Substitutions in an antibody Fv modelled against UPF0102 protein DCZ84_01225

Target, UPF0102 protein DCZ84_01225 from the Parcubacteria group (possibly a single domain): MSDTKKQKIGALGEEHVATELIRRGHKIVDRNYCKPWGELDIVSMHENCIHFIEVKTVTRVTSSPHDYEAFENIHPWKRKRLGRIVRTYLLDKRIGDSIDWQIDAVSVTLDPDGGLLAMDFLEDIIL

Starting Fv: VH: QVQLVQSGPEVKKPGTSMKISCKASGFTFSDFLIQWVRQARGQRLEWIGWIRIVAGRTNYAQKFQERVTITRDMSTSTAYMELSSLRSEDTAVYYCAAGPRHLHTAEYWGQGTLVTVSS VL: DIQMTQSPSSLSASVGDRVTITCRASQSVYYMLNWYQQKPGRAPKLLIYAASSLQSGVPSRFSGSGSGTDFTLTISSLQPEDFATYYCQQYPNLPYTFGQGTKLEIK

A model of the two together, with the target as the first chain:
């Protein structure tokens, strides 16, 4: 898959997630926050809590329960990088210790045409 | 030194309420998540709920949702768990436990409080 | 609720043995699995978090592995003080459920 097509698939996945977060009552605060050492896909606010939302988008022919386990590819080193960029964001935006926050992972499964097959939330993950 | 000291044992009648305190010392109280877990004799541990101290946000196991209230007092660094409409099957040792608010681990544990519910 | 099933329910072993305890979840909990040790009359003690991360102050003979639904706690060289009951606990799914426990007896 070309880098351009992979980027478009990822962006579509993130748009599906942003739409769902808004439906759940989140306010989107930032998108694609990026530094040389990491990035945050979506940052939202819900019930006075900052949510750092990491999106993984995959393409499947069908949403078969046997084909892919969501979140299997969350590796220890990726979690460490996520911890660094989350800390950077908190400092950069001057968010004090009195504001609650959490990290959520979202797996998006699309068909080859970009249609939404599944979206799985794993809320409040640990690093 | 992180310490969690719980209130003493209680004997209660069915239909009444109990409230256990959990006083924290040796750490910045607001940095922690306090969880409550119980264990009936010979049984597995059972998670009741947690409180994120900073915001006072709580989450409860649905089994306890209608009967449990978890609170905290920032000025005394104390968390509380109240369970109402007690039944004999609520007889257990109740523990408070603390860990970093983002790890959901129970790194530090109180000594436990035996609550006996009998008619 | 996610059911956590441990195997074996009990076992006896000698000092120096390699001991393996397993934990199976009724659905995937990914890497978010904790292991606790509990001695009679005492509060539990955290050993392993996030499936394989060793808690500070816990001897290196303890290790955890696995992901998804199948997890393992290993004691590489059993010591007399390791007599206890061991529990796995899943997070992130509320309620945070524990396994039924594995009672380890020293021969």

Antibody residues are marked HC (heavy chain) or LC (light chain) and numbered sequentially along each chain; unmarked residues belong to the target. All structures and binding outcomes here come from computation, and none is measured.

The starting Fv covers a site with an acidic part and a largely nonpolar part. The heavy chain faces D100 and W101 on a strand, along with loop residues S98 and D124. HC R52, HC R57 and HC R101 form salt bridges with D100, and HC R52 also pairs with D124. The light chain lies against helical A70, F71 and R79, strand residue L122, and loop residues I74, I125 and I126. Each design is built on and compared with the reference, the best design up to that point, which is initially the starting Fv.

Design 1. LC Y30D, LC Y31L and LC Y91R replace three tyrosines. In CDR-L1, LC Y30 rests on A70, F71 and L122, while LC Y31 contacts I74 and R79 and hydrogen-bonds to the I126 backbone. LC Y91, in CDR-L3, lies against I126. Assessed for binding to the target, the variant is predicted to bind far less strongly than the reference, which is retained. It cannot be placed reliably on the target. Burying two charges against nonpolar side chains is a plausible cost, but the three substitutions cannot be judged separately.

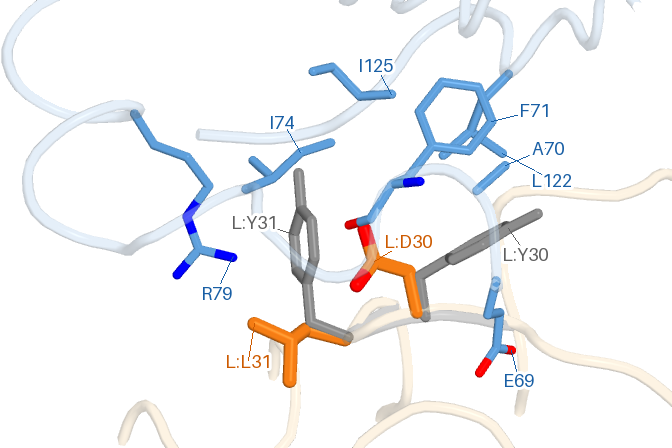
LC Y30D and LC Y31L, overlaid on the earlier pose near A70, F71, I74, R79 and L122, with old side chains in gray, new ones in orange and target residues in blue. These views use one predicted model apiece and draw its polar contacts as dashes; only those that persist from model to model count as bonds in the text.

Design 2. HC I53G removes a CDR-H2 side chain that has no persistent contact with the target. If this substitution is made, binding is predicted to be better, and the design becomes the reference. The glycine makes no persistent contact either, but its neighbour HC V54 now lies against D97. Glycine may let the loop settle differently beside the acidic residues, although the contacts alone do not establish the cause.

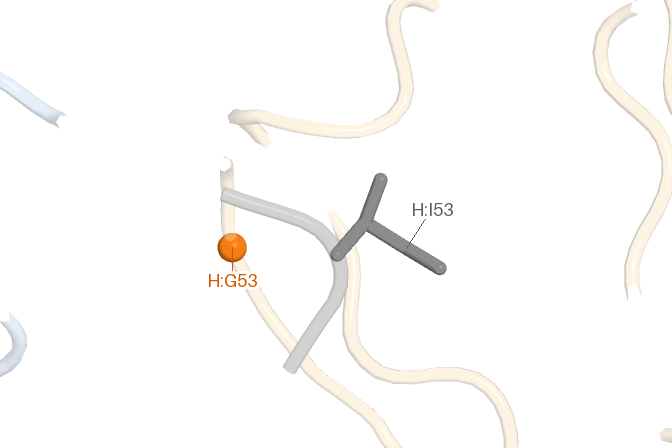
HC I53G, with the old binder overlaid on the new pose and no target residue near enough to be drawn.

Design 3. HC R57S shortens a CDR-H2 arginine that lies along C49 and D100, forms a salt bridge with D100 and hydrogen-bonds to Q102. The variant's predicted affinity decreases sharply, and the reference stands. Serine only grazes D100. It has neither the reach nor the positive charge of arginine, which probably accounts for the loss.

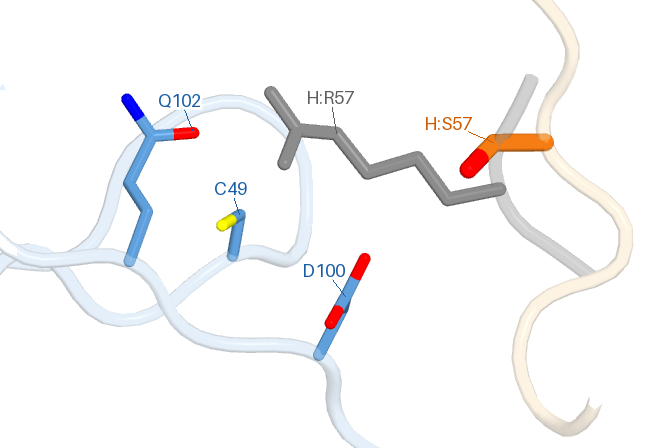
HC R57S with target residues C49, D100 and Q102.

Design 4. LC M32Q puts an amide in place of a CDR-L1 methionine that contacts L122, I125 and I126. In the binding assessment, the variant is predicted to bind about as strongly as the reference, and it is not adopted. Glutamine keeps both isoleucine contacts, gives up L122 and hydrogen-bonds to the I126 backbone. LC Y30 gains I74 and I125, and LC P92 forms a backbone hydrogen bond with E123, while the HC R101 salt bridge to D100 disappears. The gains and losses appear to balance.

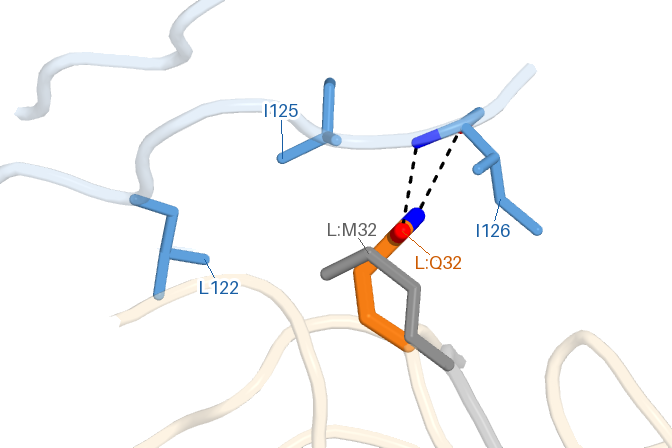
LC M32Q with target residues L122, I125 and I126.

Design 5. LC P92Y replaces a CDR-L3 proline that sits against L122. With this substitution, binding is expected to be much poorer, so the reference is kept. The model yields no dependable binding pose. Proline is compact and restricts the backbone, so tyrosine may crowd this spot or alter the shape of the loop.

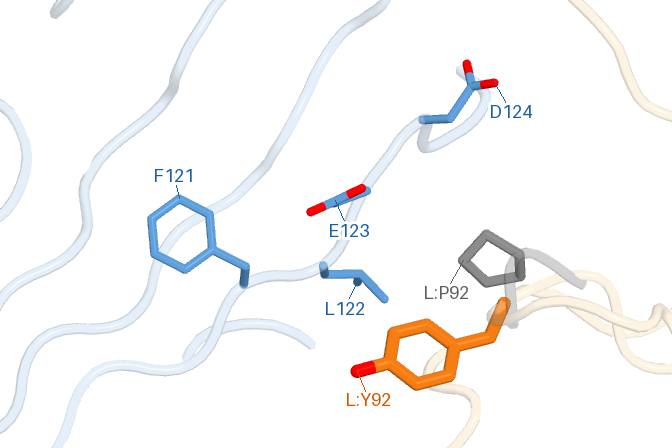
LC P92Y, overlaid on the earlier pose, with target residues F121, L122, E123 and D124.

Design 6. LC Y31I replaces the CDR-L1 tyrosine that, in the current reference, contacts R79 and I126 and hydrogen-bonds to the I126 backbone. The variant's predicted affinity is roughly maintained, and the reference does not change. Isoleucine merely brushes R79, while HC A55 gains a contact with S98. The contacts of this tyrosine thus seem dispensable, which suggests that the other two substitutions weigh more in design 1, though leucine is not tested alone.

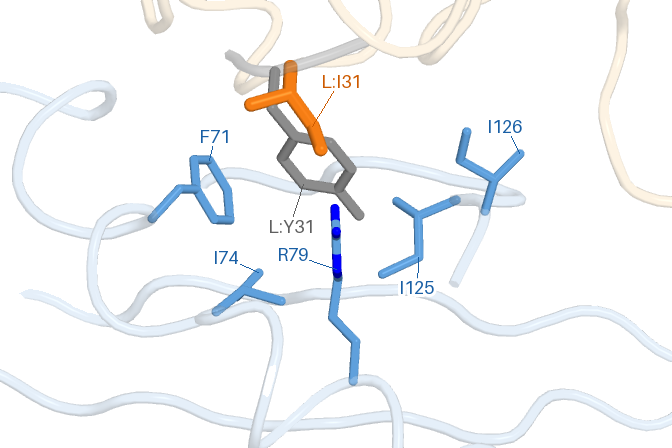
LC Y31I with target residues F71, I74, R79, I125 and I126.

Design 7. HC R57Y, HC L103I and LC A50W are combined. HC R57 engages C49, D100 and Q102, whereas HC L103 in CDR-H3 and LC A50 in CDR-L2 each make only marginal contact with I126. When binding is assessed, the variant is predicted to bind far less strongly than the reference and is set aside. No credible pose emerges. Losing the arginine could be enough, given design 3, but the bulky tryptophan or the branched isoleucine may also contribute.

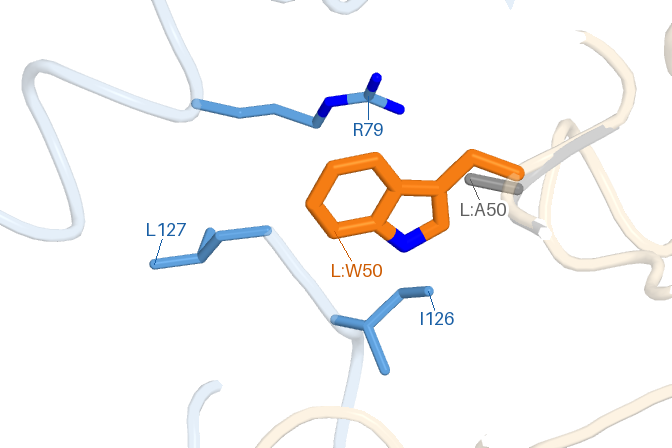
LC A50W, overlaid on the earlier pose, with target residues R79, I126 and L127.

Design 8. LC M32Q returns, together with LC L94G and LC P95K in CDR-L3. The methionine contacts L122, I125 and I126; LC L94 and LC P95 have no lasting target contact. If these substitutions are made, binding is likely to be better by the prediction, and all three pass into the new reference. Glutamine again contacts both isoleucines and bonds to the I126 backbone. The glycine lightly touches E123 and D124, and the lysine makes no lasting contact. HC H102 gains hydrogen bonds to W101 and its backbone, and LC Y30 gains I74, while HC R57 leaves C49 and HC R101 loses its salt bridge.

Since LC M32Q alone is neutral, the gain presumably needs one or both CDR-L3 substitutions. They may relax the loop or add favorable charge near an acidic surface, but neither is isolated.

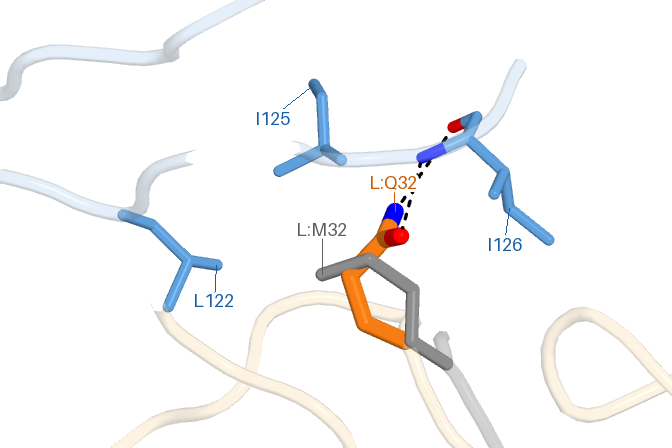
LC M32Q with target residues L122, I125 and I126.

Design 9. HC P100N and HC T105I alter two CDR-H3 residues without stable target contacts, and LC P92Y again replaces the proline against L122. The variant's predicted affinity decreases, leaving the reference in place. Neither new heavy-chain residue engages the target steadily. The tyrosine is accommodated this time, touching L122 and hydrogen-bonding to the F121 backbone, but HC R52 and HC H102 lose their hydrogen bonds to W101. Both designs with LC P92Y fall behind, consistent with a preference for proline, although a reshaped CDR-H3 could also be responsible here.

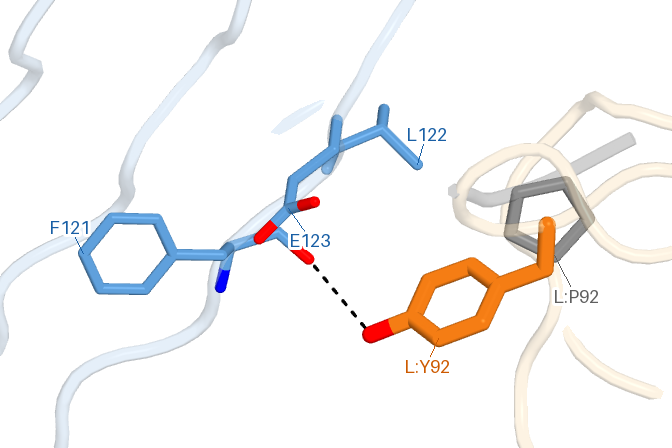
LC P92Y with target residues F121, L122 and E123.

Design 10. LC N93P replaces a CDR-L3 asparagine that hydrogen-bonds to the E123 backbone through both its main chain and its side chain. On assessment, the variant is predicted to bind less strongly than the reference and is not carried forward. Proline contacts L122 but makes neither bond. HC H102 also loses its hydrogen bonds to W101, and LC Y30 leaves I74. Proline lacks a backbone NH and stiffens the loop, which may prevent main-chain pairing with E123.

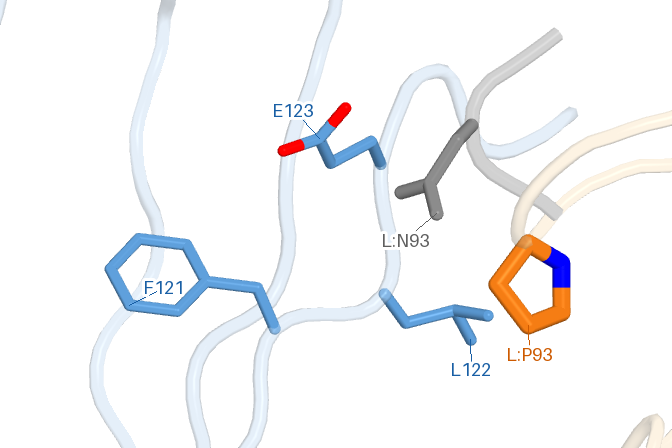
LC N93P with target residues F121, L122 and E123.

Design 11. HC H104G removes a CDR-H3 histidine that hydrogen-bonds to the side chain and backbone of D124. If it is made, binding is expected to be poorer, and the reference is retained. Glycine only skims I126, and HC H102 loses both its packing and its hydrogen bonds with W101. The HC R101 salt bridge to D100 returns, evidently without compensating. A side chain at HC 104 probably helps both to engage D124 and to position CDR-H3.

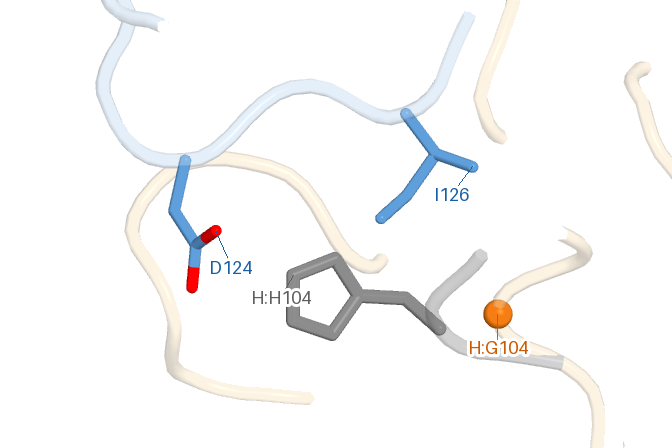
HC H104G with target residues D124 and I126.

Design 12. HC R52E reverses the charge of a CDR-H2 arginine that bridges D100 and D124 and hydrogen-bonds to the W101 backbone. The variant's computed affinity decreases steeply, and the reference stands. The glutamate sits close to the like-charged D124. HC R57 also loses its hold on D100, and HC V54 exchanges its D97 contact for a backbone hydrogen bond to D100. Repulsion in place of attraction probably unsettles CDR-H2 as a whole.

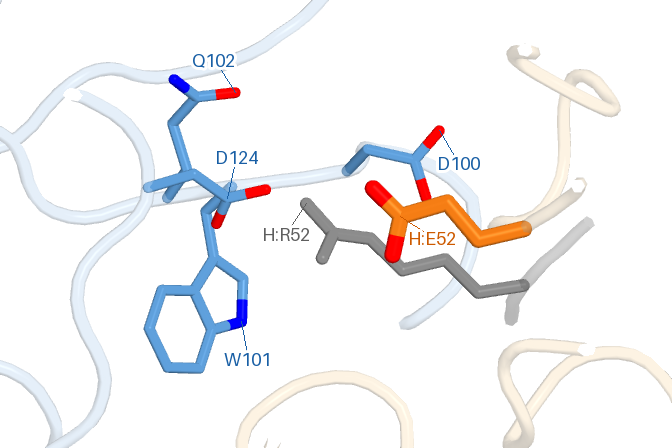
HC R52E with target residues D100, W101, Q102 and D124.

Design 13. LC N93Y puts an aromatic ring in place of the asparagine bonded to the E123 backbone. Assessed against the target, the variant is predicted to bind about as strongly as the reference, which is kept. Like the proline of design 10, tyrosine contacts L122 and forgoes the bonds to E123. Here, however, LC P92 takes up a main-chain hydrogen bond with E123. This may offset that loss and others, including LC Y30 with I125 and LC Y31 with I74. Pairing between the loop and E123 seems to matter more than asparagine itself.

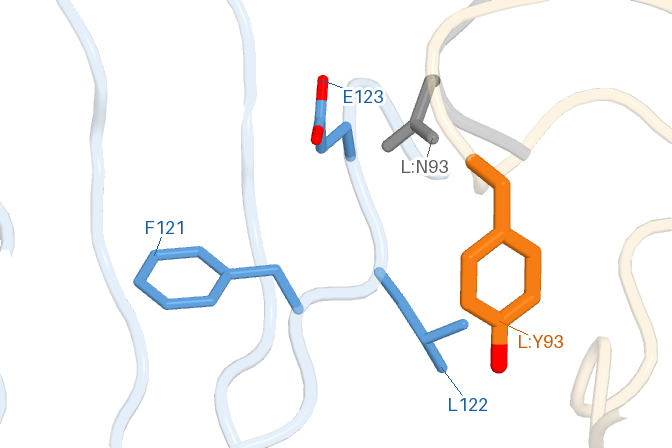
LC N93Y with target residues F121, L122 and E123.

Design 14. HC H104Y enlarges the CDR-H3 histidine that hydrogen-bonds to D124 and its backbone. With this substitution, predicted binding is comparable, and the reference is unchanged. Tyrosine keeps a hydrogen bond to D124 and lies against D124, I125 and I126. The HC R101 salt bridge returns, while HC R52 and HC H102 lose their hydrogen bonds to W101. Taken with design 11, this suggests that either ring can serve by reaching D124, and that the W101 hydrogen bonds can be traded for other contacts.

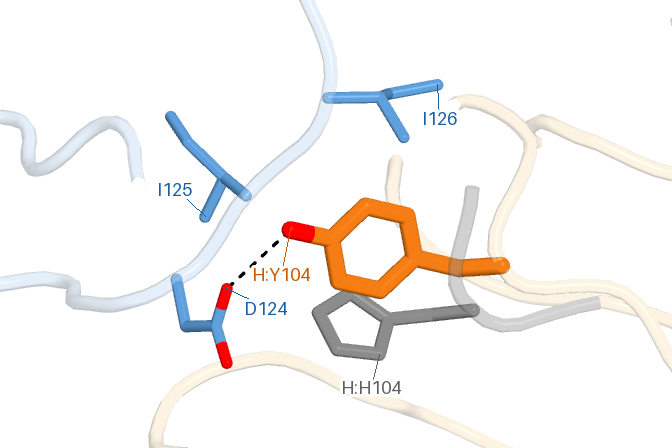
HC H104Y with target residues D124, I125 and I126.

The best design overall is design 8, carrying HC I53G, LC M32Q, LC L94G and LC P95K. It is predicted to bind far better than the starting Fv, and its interface is modelled with moderate confidence.

Final Fv: VH: QVQLVQSGPEVKKPGTSMKISCKASGFTFSDFLIQWVRQARGQRLEWIGWIRGVAGRTNYAQKFQERVTITRDMSTSTAYMELSSLRSEDTAVYYCAAGPRHLHTAEYWGQGTLVTVSS VL: DIQMTQSPSSLSASVGDRVTITCRASQSVYYQLNWYQQKPGRAPKLLIYAASSLQSGVPSRFSGSGSGTDFTLTISSLQPEDFATYYCQQYPNGKYTFGQGTKLEIK

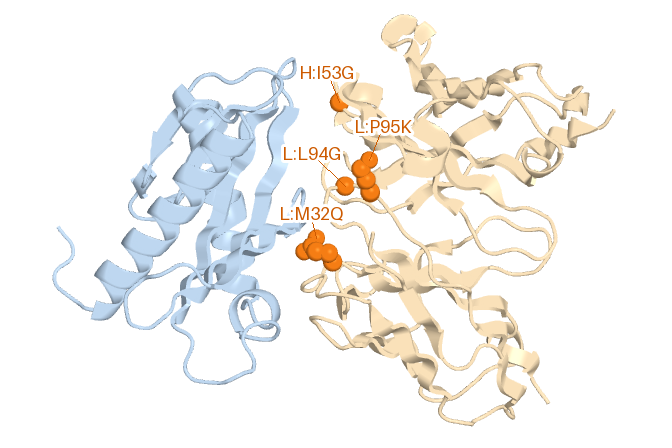
The final complex, with the target in pale blue, the Fv in pale orange and the side chains that differ from the start as orange spheres.

For this target, the predictions favor long, positively charged side chains at HC 52 and HC 57, facing D100 and D124, and a hydrogen-bonding ring such as histidine or tyrosine at HC 104. HC H102 lies against W101, though it is never varied. On the nonpolar side, the best model places LC Y30 against F71, I74, A105, L122 and I125, and LC Y91 against I126; neither is substituted alone. Proline is favored at LC 92 beside L122, within a CDR-L3 that can pair with the E123 backbone. There is more latitude at LC 31 (tyrosine or isoleucine), LC 32 (methionine or glutamine) and LC 93 (asparagine or tyrosine).

Both predicted gains involve a glycine placed next to contacting loop residues, at HC 53 alone and at LC 94 as part of a combination. The predictions argue against an acid at HC 52, loss of the arginine at HC 57, glycine at HC 104, tyrosine at LC 92 and proline at LC 93, and more tentatively against charges facing the nonpolar patch.